# Changing a nanobody against a TIGR02450 family Trp-rich protein

The target is a TIGR02450 family Trp-rich protein from Pseudomonadota: MNKIHPKKLLHSKWTATSPKNKEKHFVVTEMELDEDGNVVQCVIEAVMSKREQEMNWQDLKDPELWRQGWK

The starting binder is a 120-residue nanobody (VHH): EVQLLESGGGEVQPGGSLRLSCAASGFTFRLNEMSWYRQAPGKQREWVSEIKTDGDTNYAESVKGRFTISRDNAKNTLYLQMSSLRAEDTAVYYCAKTRNPFLGPPPIHWGQGTLVTVKP

Co-folded model of the target and the binder:
Amino acid sequence: MNKIHPKKLLHSKWTATSPKNKEKHFVVTEMELDEDGNVVQCVIEAVMSKREQEMNWQDLKDPELWRQGWK
Amino acid sequence: EVQLLESGGGEVQPGGSLRLSCAASGFTFRLNEMSWYRQAPGKQREWVSEIKTDGDTNYAESVKGRFTISRDNAKNTLYLQMSSLRAEDTAVYYCAKTRNPFLGPPPIHWGQGTLVTVKP
């Protein structure tokens, strides 16, 4: 599993391991935590298209889906 | 909790029109790609259309020019305008929320569906 901490996710860089639509590189553009430290918003942006989507931040833990950094 | 509720199905004559709606809750609608699927009796569920967060749309070849997907982000509602309906369009239509459209097989949440019947 990728080792990630939700407080360090904002602006983090990610690579899709099996990219679709030529969208390989991504950046986390929005992160919101509630008062208890739970993630209530995580938004990822495809660098090439600028298309944003809400995501479950825990999906970034799966190295079969995501590789940390722009590789 | 993600909830998707389809409505607007019914019986229609060939060549007729219907507008399907999907009321969405439990997630930030505007930041999620949405899709319509359908399942005819005895067949596998098939993709019909998608609308992306930037408004871009795609359609299955069998429905291009006849169906229009749209969304109203202020009302958290997804639409499918169907026209020039044919007998082969008879199916249960499902609203779907895509888990992550960038990577893999798209839907993880389905509505209960709404039946569209095109009479012979």

The site centres on a target strand that carries Arg51, Glu52, Gln53 and Glu54. Nearby, the target offers nonpolar side chains, including Phe26, Ile44, Leu65 and Trp66, and a loop bearing Ser18, Lys20 and Asn21. Numbering is sequential along each chain and follows no antibody scheme.

Every structure here is computed, and every verdict on binding is a prediction from the modelled interface, not a measurement. Each mutant is built from and compared with the baseline, the best design so far.

## 1. P101A

Does P101A strengthen the binder's predicted hold on the target?

Result: No, predicted binding stays roughly where it was. Pro101 in CDR3 rests against target Gln53, whereas alanine only grazes Gln53 and Lys20. The proline ring seems dispensable, but the baseline stays as it is.

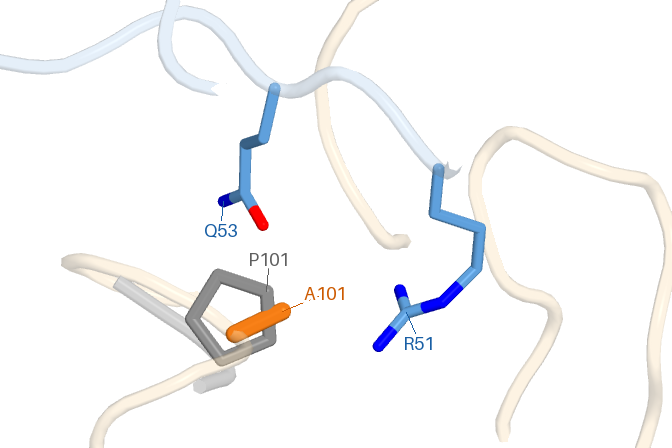
P101A beside target Arg51 and Gln53, with the old side chain gray, the new one orange and target residues blue. Throughout, dashed lines are the polar contacts of just the one model drawn; some don't hold up in repeat predictions, and the text doesn't count them.

## 2. T28K

Does T28K strengthen or weaken the modelled complex?

Result: It weakens the modelled complex. Thr28 in CDR1 hydrogen-bonds to target Glu54, and the mutant cannot be placed reliably. Although lysine complements glutamate in charge, it is probably too long to replace that short link.

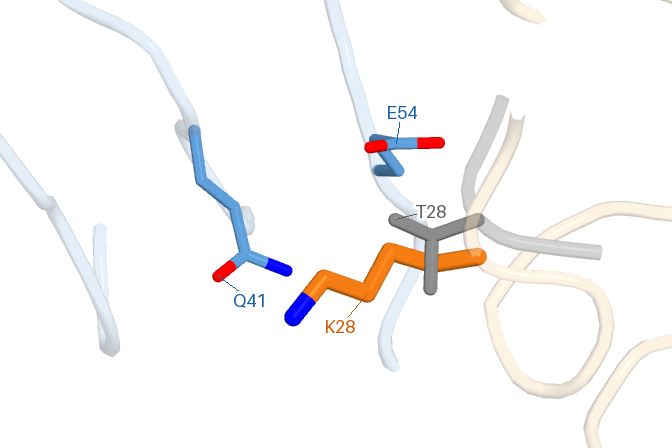
T28K with target Gln41 and Glu54.

## 3. D54Q

What is the predicted binding outcome of D54Q?

Result: A predicted reduction. Asp54 in CDR2 lies against target Arg51, and with glutamine the binding geometry becomes uncertain. Losing a negative charge beside the arginine is a plausible cause.

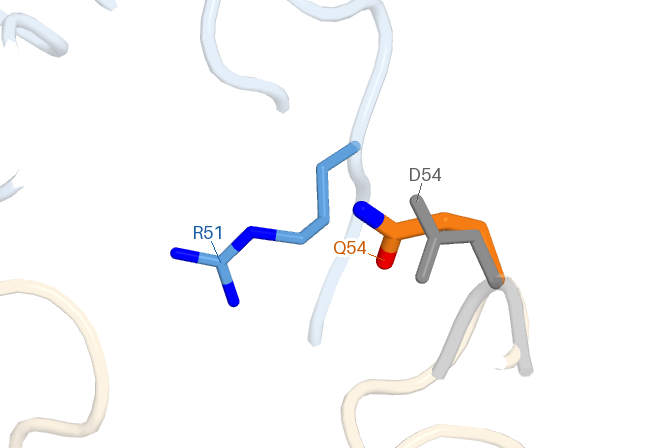
D54Q with target Arg51.

## 4. F102R

Claim: the F102R mutant is a better predicted binder than the baseline. Agree or disagree?

Result: Disagree; it is predicted to bind far worse. Phe102 in CDR3 nestles among target Glu23, Phe26, Ile44, Ala46, Arg51 and Gln53. The mutant has no dependable placement, probably because it brings a charge into a partly nonpolar pocket.

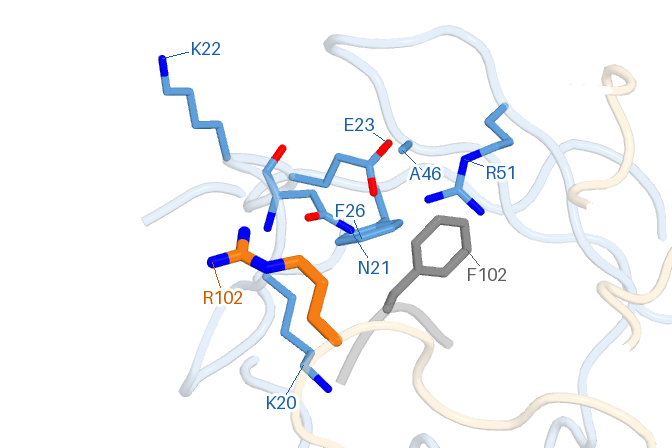
F102R, laid onto the baseline's pose, with target residues including Glu23, Phe26, Ala46 and Arg51.

## 5. T53K

Does T53K tighten the binder's predicted grip?

Result: No, predicted binding gets much weaker. Thr53 in CDR2 hydrogen-bonds to the backbone of target Glu52, while lysine leaves the complex poorly defined. A position so close to the target's main chain likely needs a short polar side chain.

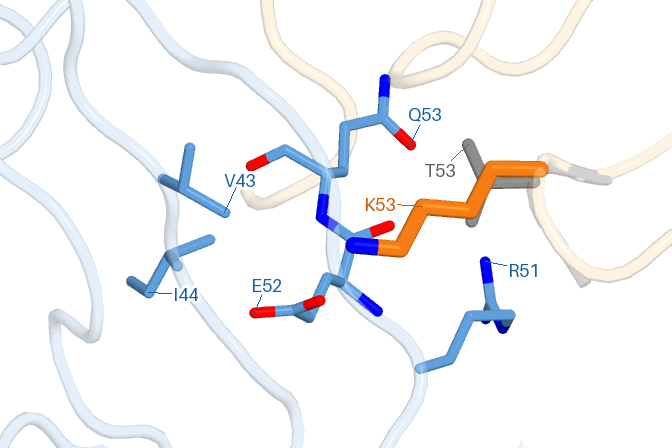
T53K, laid onto the baseline's pose, with target Val43, Ile44, Arg51, Glu52 and Gln53.

## 6. K52W

Does K52W strengthen or weaken the predicted complex?

Result: It greatly strengthens the predicted complex, and this mutant becomes the baseline. Lys52 in CDR2 holds a positive charge against target Arg51, which is also positive. Tryptophan keeps the packing, while binder Asp54 and Asp56 gain salt bridges to Arg51 and binder Thr53 settles against target Glu52. A broad aromatic face in place of a repelling charge probably steadies the arginine beside these acidic partners.

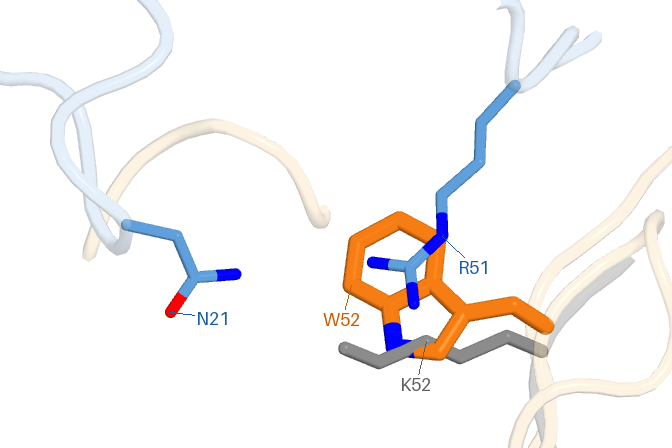
K52W with target Asn21 and Arg51.

## 7. P101A

With Trp52 in the binder, what is the predicted outcome of P101A?

Result: No meaningful shift in predicted binding, so proline stays. Alanine trades proline's packing against target Gln53 for a backbone hydrogen bond. Binder Asn100 gains a bond to Gln53 as binder Asn32 and Glu33 lose theirs. Asn32 also gains packing against target Glu54, while binder Thr53 loses its packing against target Glu52. The gains and losses appear to cancel.

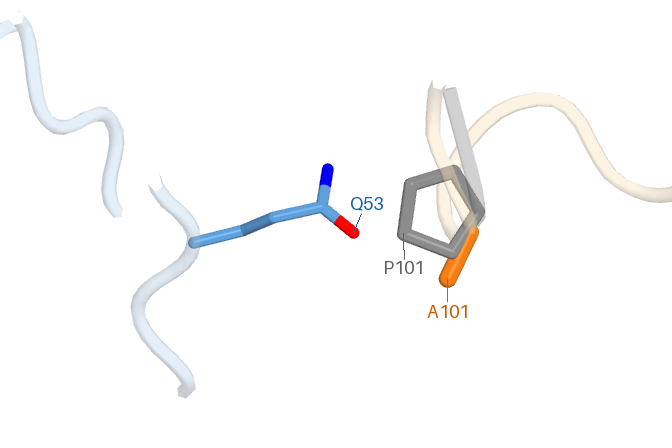
P101A with target Gln53.

## 8. W52M

Claim: W52M gives a better predicted binder than the baseline. Agree or disagree?

Result: Disagree; predicted binding is far worse. Methionine still touches target Arg51, but binder Asn32 loses its bond to target Gln53, binder Glu50 its salt bridge to target Lys20, and binder Thr53 its packing. Since methionine is also neutral, tryptophan seems to contribute more than the removal of a charge.

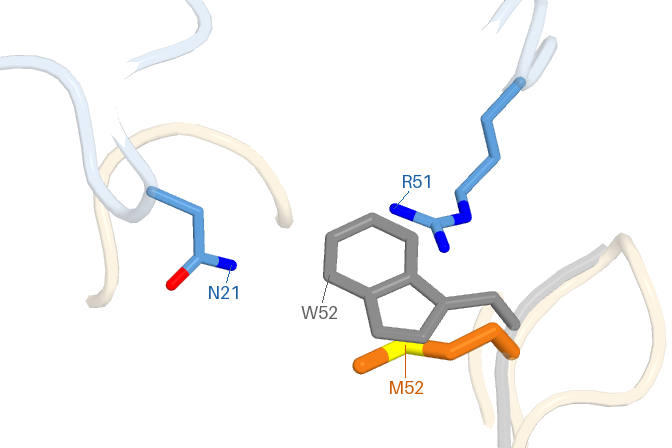
W52M with target Asn21 and Arg51.

## 9. W52Y

Does W52Y strengthen the binder's modelled hold?

Result: No, modelled binding gets weaker. Tyrosine keeps the contact with target Arg51 and hydrogen-bonds to target Asn21. Binder Glu33 gains a salt bridge to target Lys20, though binder Thr53 loses its packing. The new polar contacts apparently cannot make up for a smaller ring.

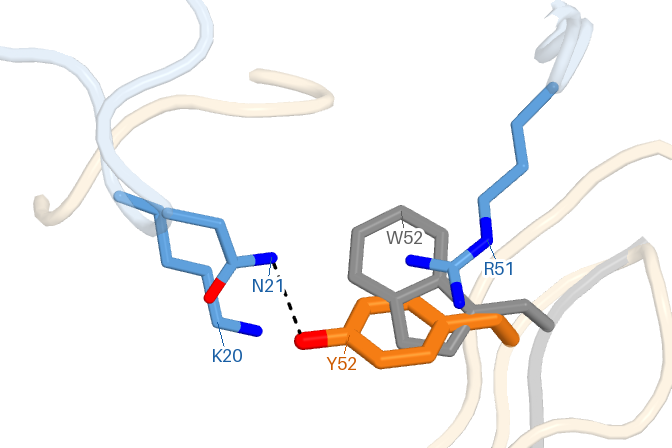
W52Y with target Lys20, Asn21 and Arg51.

## 10. N32T

Does N32T strengthen or weaken the computed complex?

Result: It sharply weakens the computed complex. Asn32 in CDR1 hydrogen-bonds to target Gln53 and Glu54. Threonine only brushes them, and binder Thr53 loses its packing too. The shorter, branched side chain probably lacks the reach of an amide, which can both donate and accept bonds at its tip.

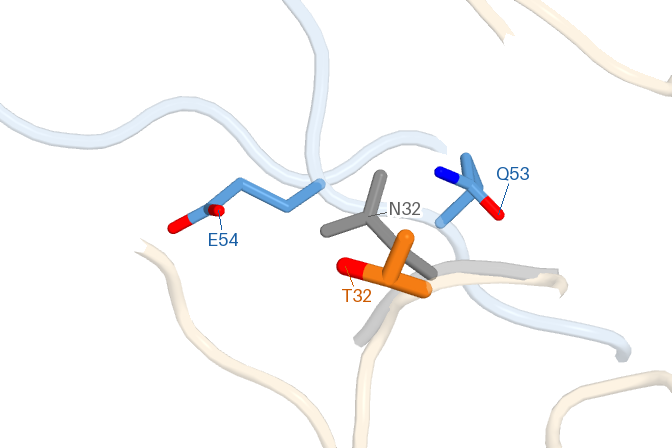
N32T with target Gln53 and Glu54.

## 11. L31I

What does L31I do to predicted binding?

Result: It reduces predicted binding. At this CDR1 position, both residues lie against target Glu54 and pair with it backbone to backbone. However, binder Thr28 loses its hydrogen bond to Glu54, suggesting that branching nearer the backbone nudges the loop.

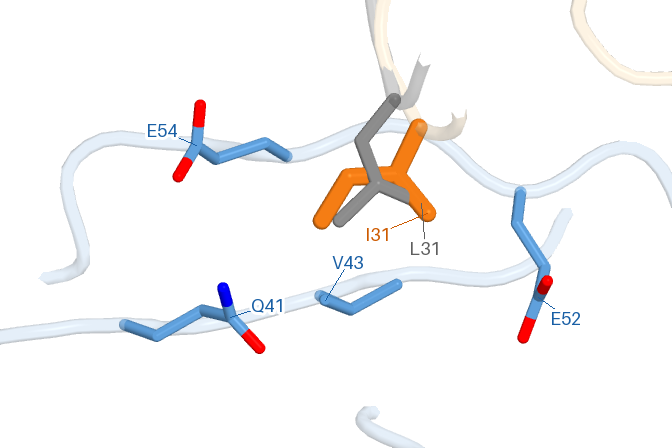
L31I with target Gln41, Val43, Glu52 and Glu54.

## 12. D56Y

Claim: the D56Y mutant is expected to bind better than the baseline. Agree or disagree?

Result: Disagree; it is expected to bind far worse. Asp56 in CDR2 touches target Arg51 and forms a salt bridge with it, whereas tyrosine finds no lasting contact. Binder Asp54 also loses its bridge, and Thr53 its packing. New contacts elsewhere with target Lys20, Asn21 and Glu23 apparently cannot replace the charge pairing around Arg51.

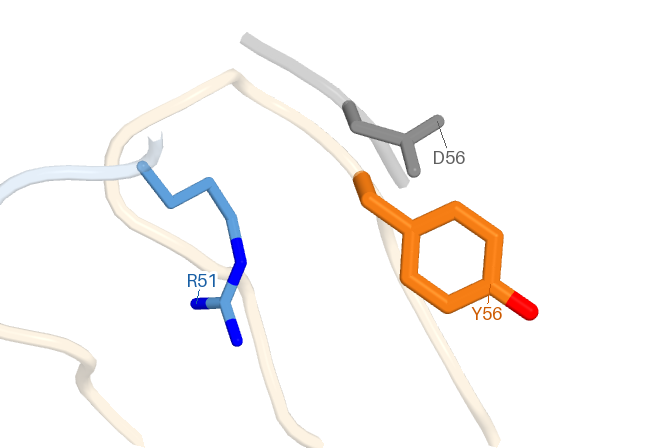
D56Y with target Arg51.

## 13. E33S

Does E33S strengthen the predicted hold on the target?

Result: No, predicted binding gets much weaker. Glu33 in CDR1 bonds to target Gln53 through its backbone, and serine keeps that bond and adds another. Yet binder Leu31 and Thr53 lose packing, and binder Glu50 loses its bridge to target Lys20. The cost seems to lie in these indirect losses.

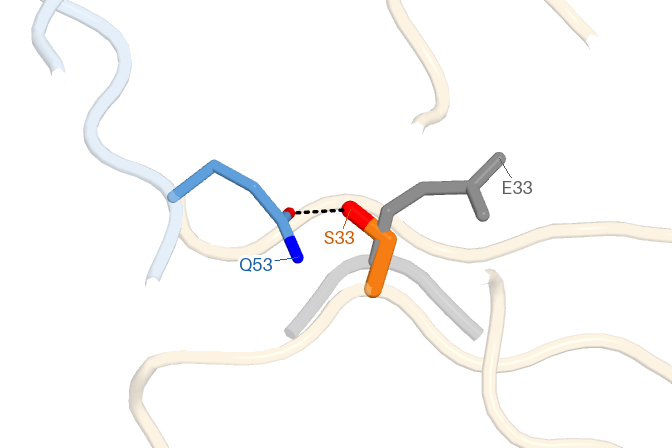
E33S with target Gln53.

## 14. P101S

Does P101S strengthen or weaken the modelled complex?

Result: The modelled complex is far weaker. Proline leans on target Gln53, but the serine mutant yields no trustworthy arrangement. Because alanine is tolerated, the trouble may be serine's polar hydroxyl more than the missing ring.

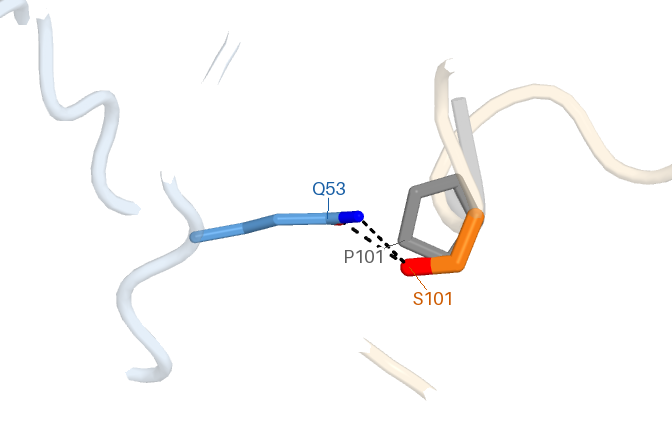
P101S with target Gln53.

## 15. E33T

What is the expected binding outcome of E33T?

Result: A predicted reduction, milder than with serine. Threonine likewise keeps the backbone bond to target Gln53 and adds another, while the binder loses its Glu50 bridge and Thr53 packing. Binder Leu31 stays against target Glu54 this time, which may explain the smaller penalty.

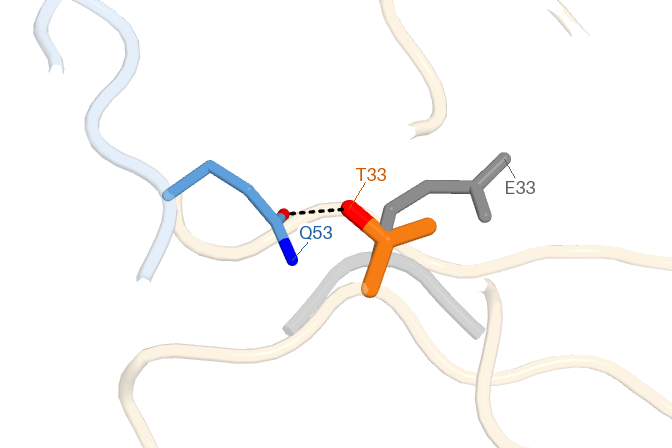
E33T with target Gln53.

## 16. F102D

Claim: F102D improves on the baseline's predicted binding. Agree or disagree?

Result: Disagree; predicted binding is far worse. In this baseline, binder Phe102 fills its pocket and shares a backbone hydrogen bond with target Lys20. Aspartate leaves the binder's position unresolved. With both charges faring badly, the pocket appears to need a large hydrophobic group.

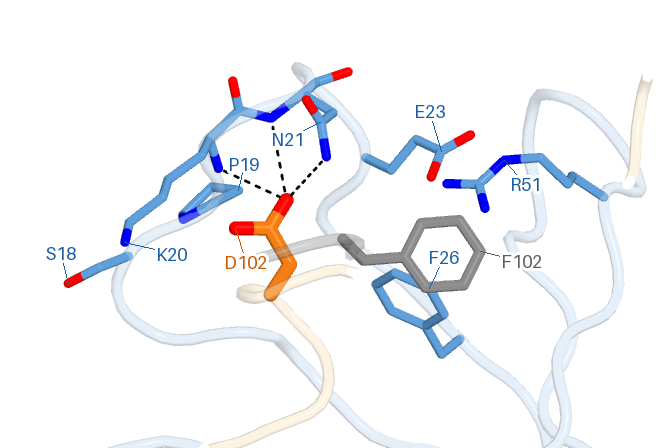
F102D with target residues including Lys20, Glu23, Phe26 and Arg51.

## 17. L103H

Does L103H strengthen the binder's computed grip?

Result: No, computed binding gets much weaker. Leu103 in CDR3 covers target Ala16, Leu65 and Trp66, and the histidine mutant has no convincing bound geometry. A polar ring is probably a poor match for this greasy patch.

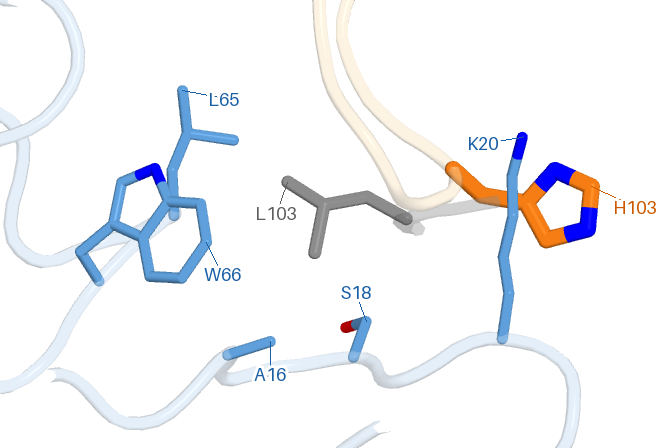
L103H with target Ala16, Ser18, Lys20, Leu65 and Trp66.

## 18. P106A

Does P106A strengthen or weaken the predicted complex?

Result: It strengthens the predicted complex, and the change is kept. Neither proline nor alanine at this CDR3 position makes lasting contact with the target. However, binder Asn100 gains a hydrogen bond to target Asp59, and binder Gly104 pairs backbone to backbone with target Ser18. Removing proline's constraint may let the loop settle closer.

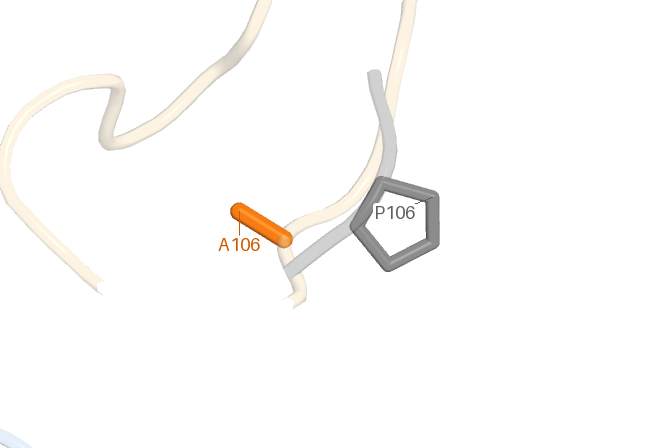
P106A, with no target residue near enough to be drawn.

## The best design

The best design carries K52W/P106A and is predicted to bind far better than the start, with a confidently modelled interface.

Its sequence is: EVQLLESGGGEVQPGGSLRLSCAASGFTFRLNEMSWYRQAPGKQREWVSEIWTDGDTNYAESVKGRFTISRDNAKNTLYLQMSSLRAEDTAVYYCAKTRNPFLGPAPIHWGQGTLVTVKP

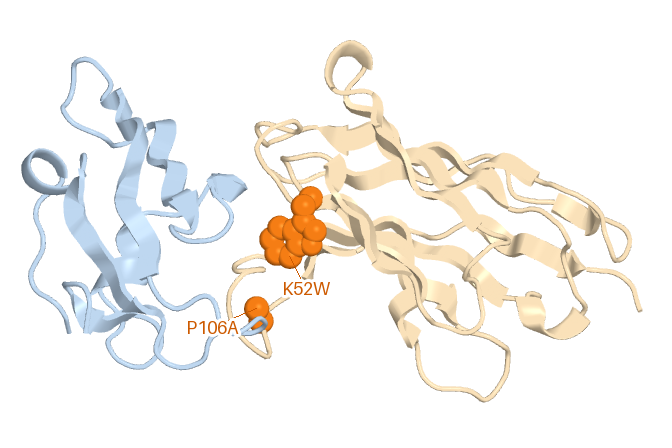
The whole final complex, with the target pale blue, the binder pale orange and the K52W/P106A side chains as orange spheres.

## What this target wants from a binder

Around target Arg51, the predictions favor a large aromatic ring flanked by acids, supplied by binder Trp52, Asp54 and Asp56. Along the rest of that target strand, Glu52 to Glu54, they favor short hydrogen-bonding side chains at binder Thr28, Asn32 and Thr53, with Leu31 and Glu33 retained.

In CDR3, they favor hydrophobic Phe102 and Leu103 on the target's nonpolar surfaces, proline or alanine at position 101, and alanine over proline at 106. Binder Arg99 and Asn100 engage target Asp59, though no mutant tests them directly.

The predictions disfavor lysine at binder positions 28, 52 and 53, smaller substitutes for Trp52, and loss of the acids at 54 or 56. They also disfavor serine at 101, either charge at 102 and histidine at 103. An extra hydrogen bond is not expected to help when it disturbs the surrounding contacts.